Shaping a nanobody to a bacterial lipoprotein-sorting protein

How does a binder grip a surface where greasy and polar side chains lie side by side? The target, an outer membrane lipoprotein-sorting protein from Flavivirga aquatica, presents a site built largely of strands, with leucine, isoleucine, methionine and aromatic rings among charged and amide groups. A binder must cover the nonpolar patches without stranding polar atoms that would otherwise bond to water. All structures and binding effects here are computed rather than measured, and they could be mistaken.

Target sequence: MVIFFLGNTVLAYSQKETATSLLKKISKYYQNTEAYQINMEYKMYKGLTGNEVTESYTGHLIKKKNIYQLKIANNEMLTINNKQMAIDHGQKIAVYRSSNQASNATLIDVAGFLEYYDGLSVDKVNGLIKCVLIAKNKKQSVPYAKIALFINPNNYSVEKQEMYFASQLPFILENGDYISDFGRLSIEMKEVDNLLTDAVLSFNNYFNESDDGEIVLANRYKDYQFIDERN

Starting nanobody: QVQLVESGGGLVQAGGSLRLSCAASGSIFIFYFMGWYRQAPGKQRELVAAILSLGKTYYADSVKGRFTISRDNAKNTVYLQMNSLKPGDTAVYYCNLRSLSAKGLSEYWGQGTQVTVSS

Residues are numbered sequentially along each chain, without an antibody numbering scheme. Every mutation is in the binder, and each variant is made from and compared with the incumbent, the best design so far. At the outset, the binder's CDR1 lies against target M44, E55, Y57, I72 and N75, its CDR2 reaches Y57 and I172, and its CDR3 combines nonpolar contacts with backbone hydrogen bonds to Y42, T106 and Y144.

How does Y32F, in CDR1, alter the way the binder recognises the target?

Result: Predicted recognition is essentially unchanged. Phenylalanine rests against target M44, E55 and Y57 just as tyrosine does, suggesting that the hydroxyl adds little in this pose. The starting design remains the incumbent.

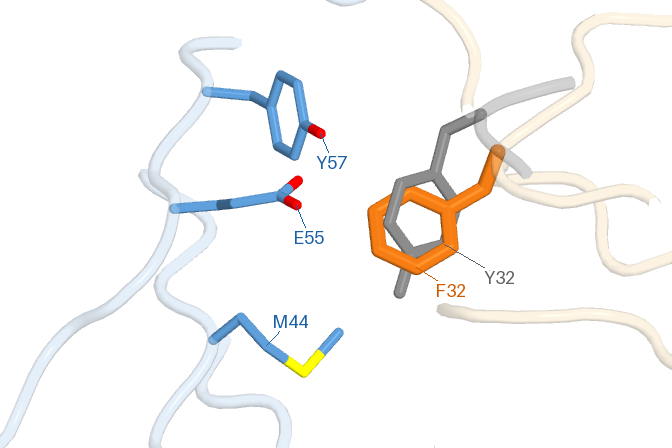
Y32F beside target M44, E55 and Y57, with the old side chain gray, the new one orange and target residues blue. These views use one predicted model apiece and draw its polar contacts as dashes; only those that persist from model to model count as bonds in the text.

Does I30S, also in CDR1, leave binding unchanged?

Result: Yes, predicted binding is about the same. Isoleucine lies against target I72 and N75, whereas serine hydrogen-bonds to N75. The polar bond plausibly offsets the lost nonpolar contact. The mutation is not kept.

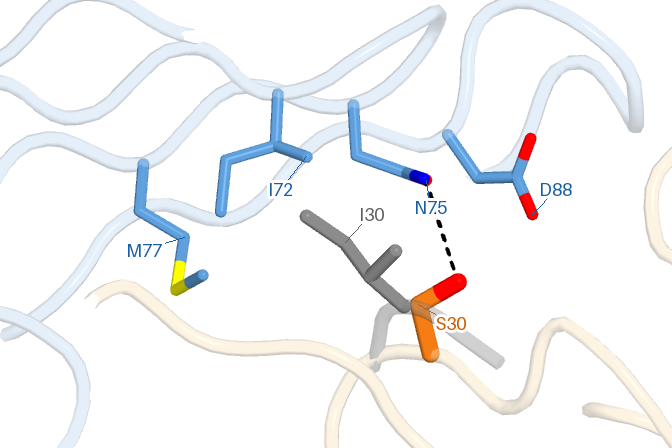
I30S with target I72, N75, M77 and D88.

Does Y32F/G104L/E107D, spanning CDR1 and CDR3, make this a better binder?

Result: No, it is predicted to be a worse one, and the model cannot place it reliably. In the incumbent, G104 only grazes target L185 and I187, and E107 has no lasting contact. Since Y32F alone is tolerated, suspicion falls on the CDR3 changes. Leucine may crowd the site or restrict a turn that glycine allows, but its effect cannot be separated from that of E107D.

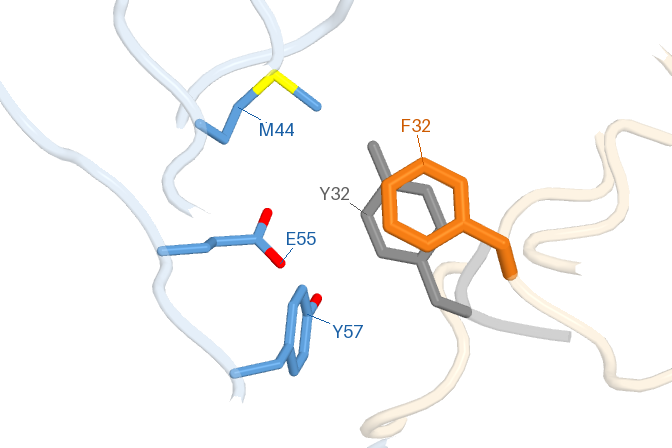
Y32F with target M44, E55 and Y57.

How does Y58F/L100Y/S101Y, in CDR2 and CDR3, alter recognition?

Result: Predicted recognition worsens, and no dependable pose emerges. Beforehand, binder Y58 touches target I172, L100 nestles against Y42, Y57 and I72, and the backbone of S101 bonds to Y42. Adjacent tyrosines may be too bulky here, although no single mutation can be blamed.

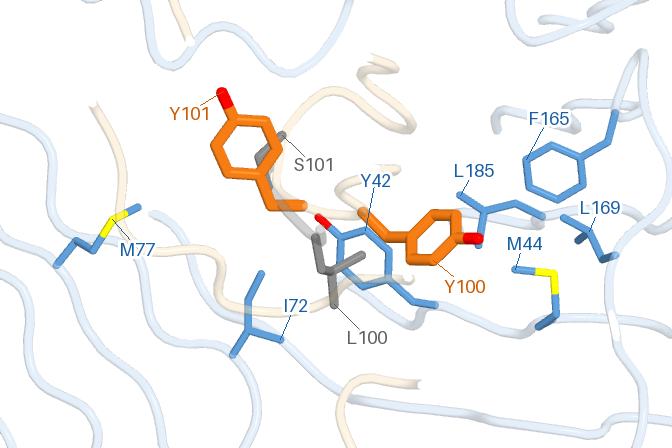
L100Y and S101Y among target Y42, M44, I72, M77, F165, L169 and L185.

Does Y32P/F33R/L100R, in CDR1 and CDR3, leave binding unchanged?

Result: No, predicted binding goes down, and the placement becomes uncertain. Proline removes the ring lying on target M44, E55 and Y57, while arginine at 100 brings charge to a nonpolar patch. Either could be costly. Binder F33 has no steady contact to lose, but replacing it could affect the loop's shape.

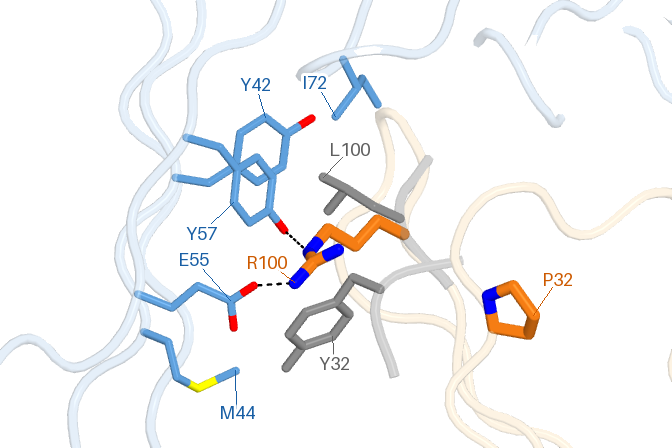
L100R and Y32P with target Y42, M44, E55, Y57 and I72.

Does L100S, alone in CDR3, make this a better binder?

Result: No, a worse one is predicted, without a trustworthy pose. Serine is too small and polar to replace leucine against target Y42, Y57 and I72. This isolates position 100 and suggests that it needs a fitted hydrophobic side chain, a reading consistent with the tyrosine and arginine variants.

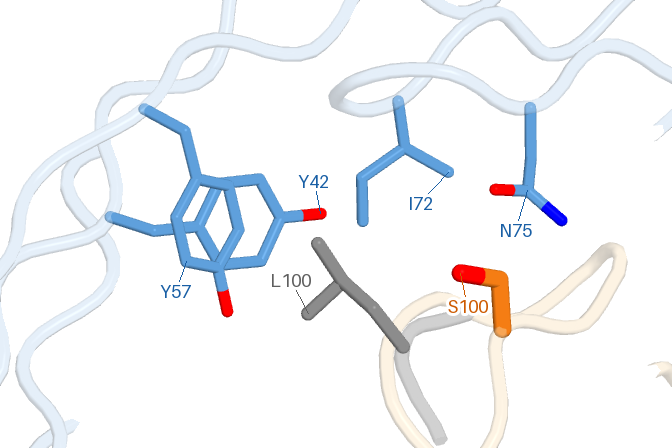
L100S with target Y42, Y57, I72 and N75.

How does I28L/S101D/G104R, in CDR1 and CDR3, alter recognition?

Result: Recognition is predicted to worsen, and the complex is not modelled with confidence. Binder I28 only brushes target R97. The other mutations put charges where S101 bonds to target Y42 and G104 approaches L185 and I187. Burying those charges may be expensive, though the individual effects are unresolved.

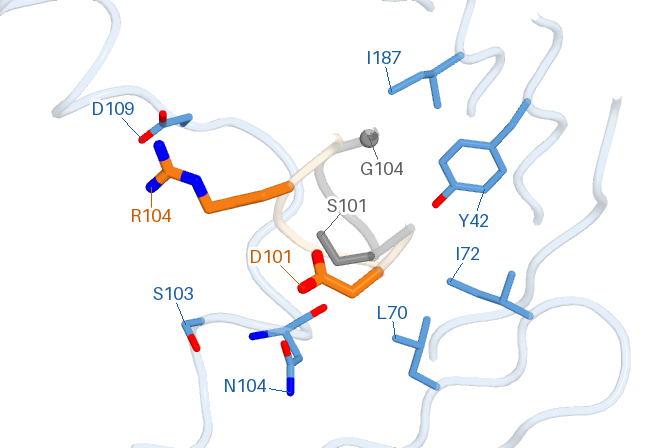
G104R and S101D, laid onto the earlier design's pose, with target Y42, L70, I72, S103, N104, D109 and I187.

Does L52N/S101T/K103R, in CDR2 and CDR3, leave binding unchanged?

Result: No, predicted binding goes up. Binder K103 has a backbone bond with target T106 and lies against L107. Arginine stays against L107, hydrogen-bonds to T106 and the backbones of S103 and T106, and forms a salt bridge with D109. Its broad guanidinium group is well suited to such a cluster of oxygen atoms.

Meanwhile, position 52 trades a glancing contact with target E55 for packing against I172, and T101 only skims Y42 and I72, without serine's backbone bond. Arginine is the likeliest contributor, but it is not tested alone. All three mutations enter the new incumbent.

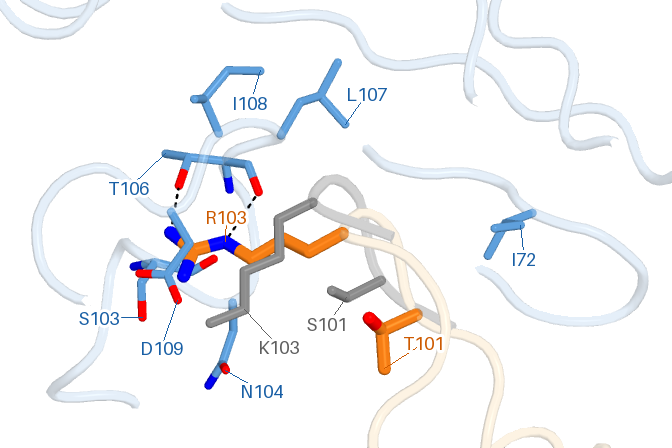
K103R and S101T with target I72, S103, N104, T106, L107, I108 and D109.

Does F33Y, in CDR1, make this a better binder?

Result: No, it is predicted to be much the same. Binder F33 now rests on target P170, and tyrosine does likewise. Aromatic rings stack well against proline, and the added hydroxyl finds no evident partner. F33 stays.

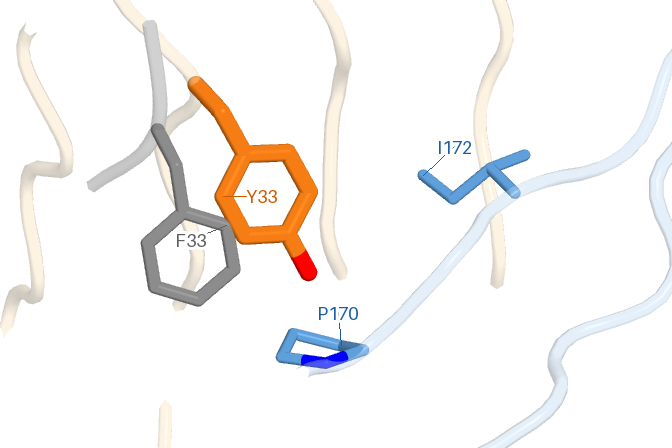
F33Y with target P170 and I172.

How does F33G/R98L/L105I, in CDR1 and CDR3, alter recognition?

Result: Predicted recognition worsens sharply, leaving no reliable pose. Glycine removes the ring on target P170, and leucine replaces an arginine lying against L169. Isoleucine moves the branch point of binder L105, which contacts target M44 and F165 and bonds through its backbone to Y144. Several supports change together, so the loss cannot be assigned to one.

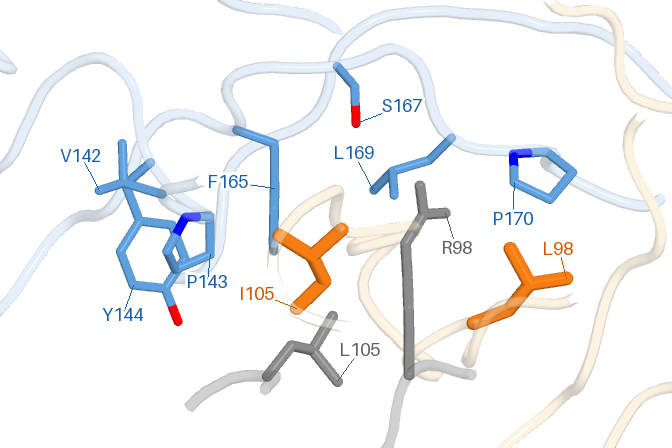
L105I and R98L, laid onto the earlier design's pose, with target V142, P143, Y144, F165, S167, L169 and P170.

Does F29Q/R98I/T101I, in CDR1 and CDR3, leave binding unchanged?

Result: Yes, computed binding holds roughly level. Position 29 loses only faint contacts with target N75 and D88. I98 leans on target P170 where arginine leaned on L169, and I101 remains marginal beside Y42 and I72, also grazing N104. These modest exchanges may simply balance, and none is carried forward.

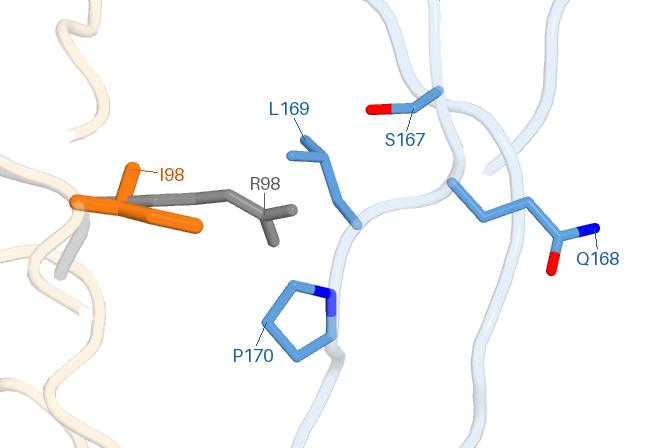
R98I with target S167, Q168, L169 and P170.

Does N52R, in CDR2, make this a better binder?

Result: No, the prediction is about the same. Arginine, like asparagine, lies against target I172, which offers its charge no partner. The pose shifts: binder I28 gains a backbone bond to target R97, N73 meets I93 and R98 meets P170, while I30 leaves I72. The gains and loss apparently cancel, and N52 stays.

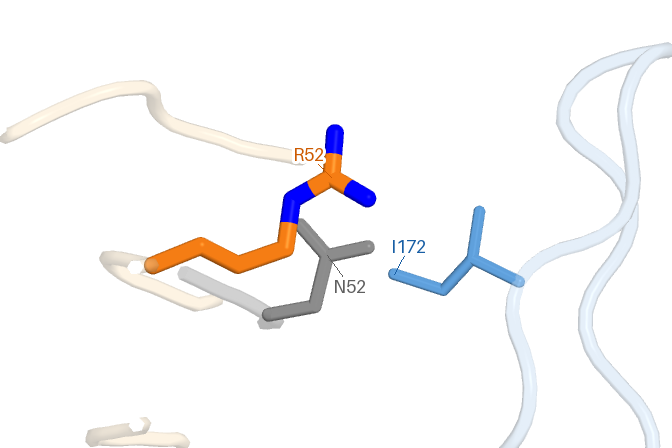
N52R with target I172.

How does I30F, in CDR1, alter recognition?

Result: Predicted recognition improves. Phenylalanine contacts target I72 and N75, as isoleucine does, perhaps covering them more fully. Elsewhere, binder Y32 and S53 engage target Y57 and R98 reaches P170, while A102 loses its backbone bond to Y42 and R103 leaves L107. Because serine was tolerated at 30, the ring looks like an added benefit rather than a requirement. I30F joins the incumbent.

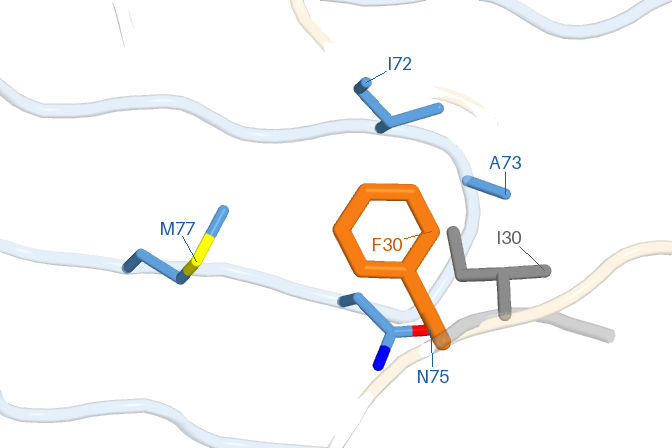
I30F with target I72, A73, N75 and M77.

Does F30P/Y32N/A102S, in CDR1 and CDR3, leave binding unchanged?

Result: No, predicted binding drops steeply, and the model finds no convincing placement. The variant removes the rings covering target I72 and N75, and M44 and Y57. It also puts a hydroxyl where alanine meets target L70. Lost packing and proline's backbone constraint are plausible causes, but they remain entangled with A102S.

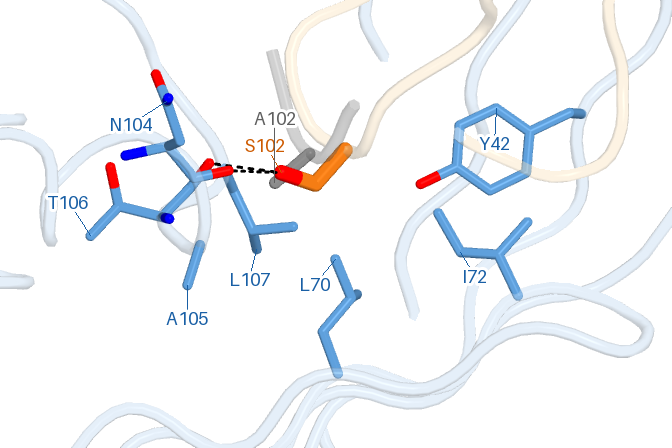
A102S with target Y42, L70, I72, N104, A105, T106 and L107.

Does R98Q, in CDR3, make this a better binder?

Result: Yes, it is predicted to be far better. Arginine lies against target L169 and P170, yet glutamine makes no persistent contact. The pose shifts, bringing binder S27 against target V95 and into a hydrogen bond with E229, while Y32 bonds to E55. Binder L47 leaves target Y178, S53 loses its bond to Y57, and K56 loses its bond to the backbone of E174.

A shorter, neutral, polar side chain may let the binder settle differently. Charge removal alone is a doubtful explanation, since the variants containing leucine or isoleucine here brought no gain, albeit alongside other mutations. The contacts do not fully explain the size of the effect. R98Q is kept.

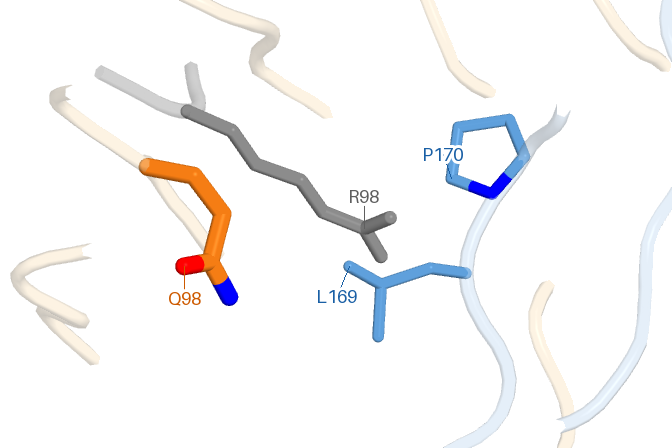
R98Q with target L169 and P170.

The best design overall carries I30F/L52N/R98Q/S101T/K103R. It is predicted to bind far better than the start, and its interface is modelled with confidence.

Final nanobody: QVQLVESGGGLVQAGGSLRLSCAASGSIFFFYFMGWYRQAPGKQRELVAAINSLGKTYYADSVKGRFTISRDNAKNTVYLQMNSLKPGDTAVYYCNLQSLTARGLSEYWGQGTQVTVSS

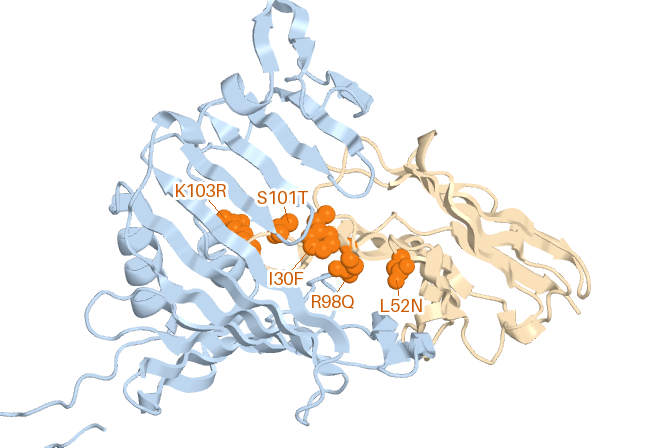
The final complex, with the target pale blue, the binder pale orange and side chains that differ from the start as orange spheres.

What, then, does this target want? The predictions favor a fitted hydrophobic residue, leucine, at binder position 100 against target Y42, Y57 and I72, with phenylalanine at 30 beside I72 and N75. Glutamine is favored at 98, even without a contact of its own. Arginine at 103 suits target T106 and D109, though its support comes from a combined variant.

Around these, the final model places binder F29 on target L70, I72 and M77, Y32 on M44 and E55, F33 and L47 on L169 and P170, and N52, K56 and Y58 on Y178. Binder L105 covers target F165, and the backbones of T101 and L105 bond to Y42 and Y144. Either phenylalanine or tyrosine serves at 32 and 33 in the earlier poses.

The predictions argue against a small polar residue at 100. More tentatively, because the mutations came in groups, they discourage charge or large rings at 100 and 101, bulk in place of G104, and proline or glycine in place of the CDR1 rings.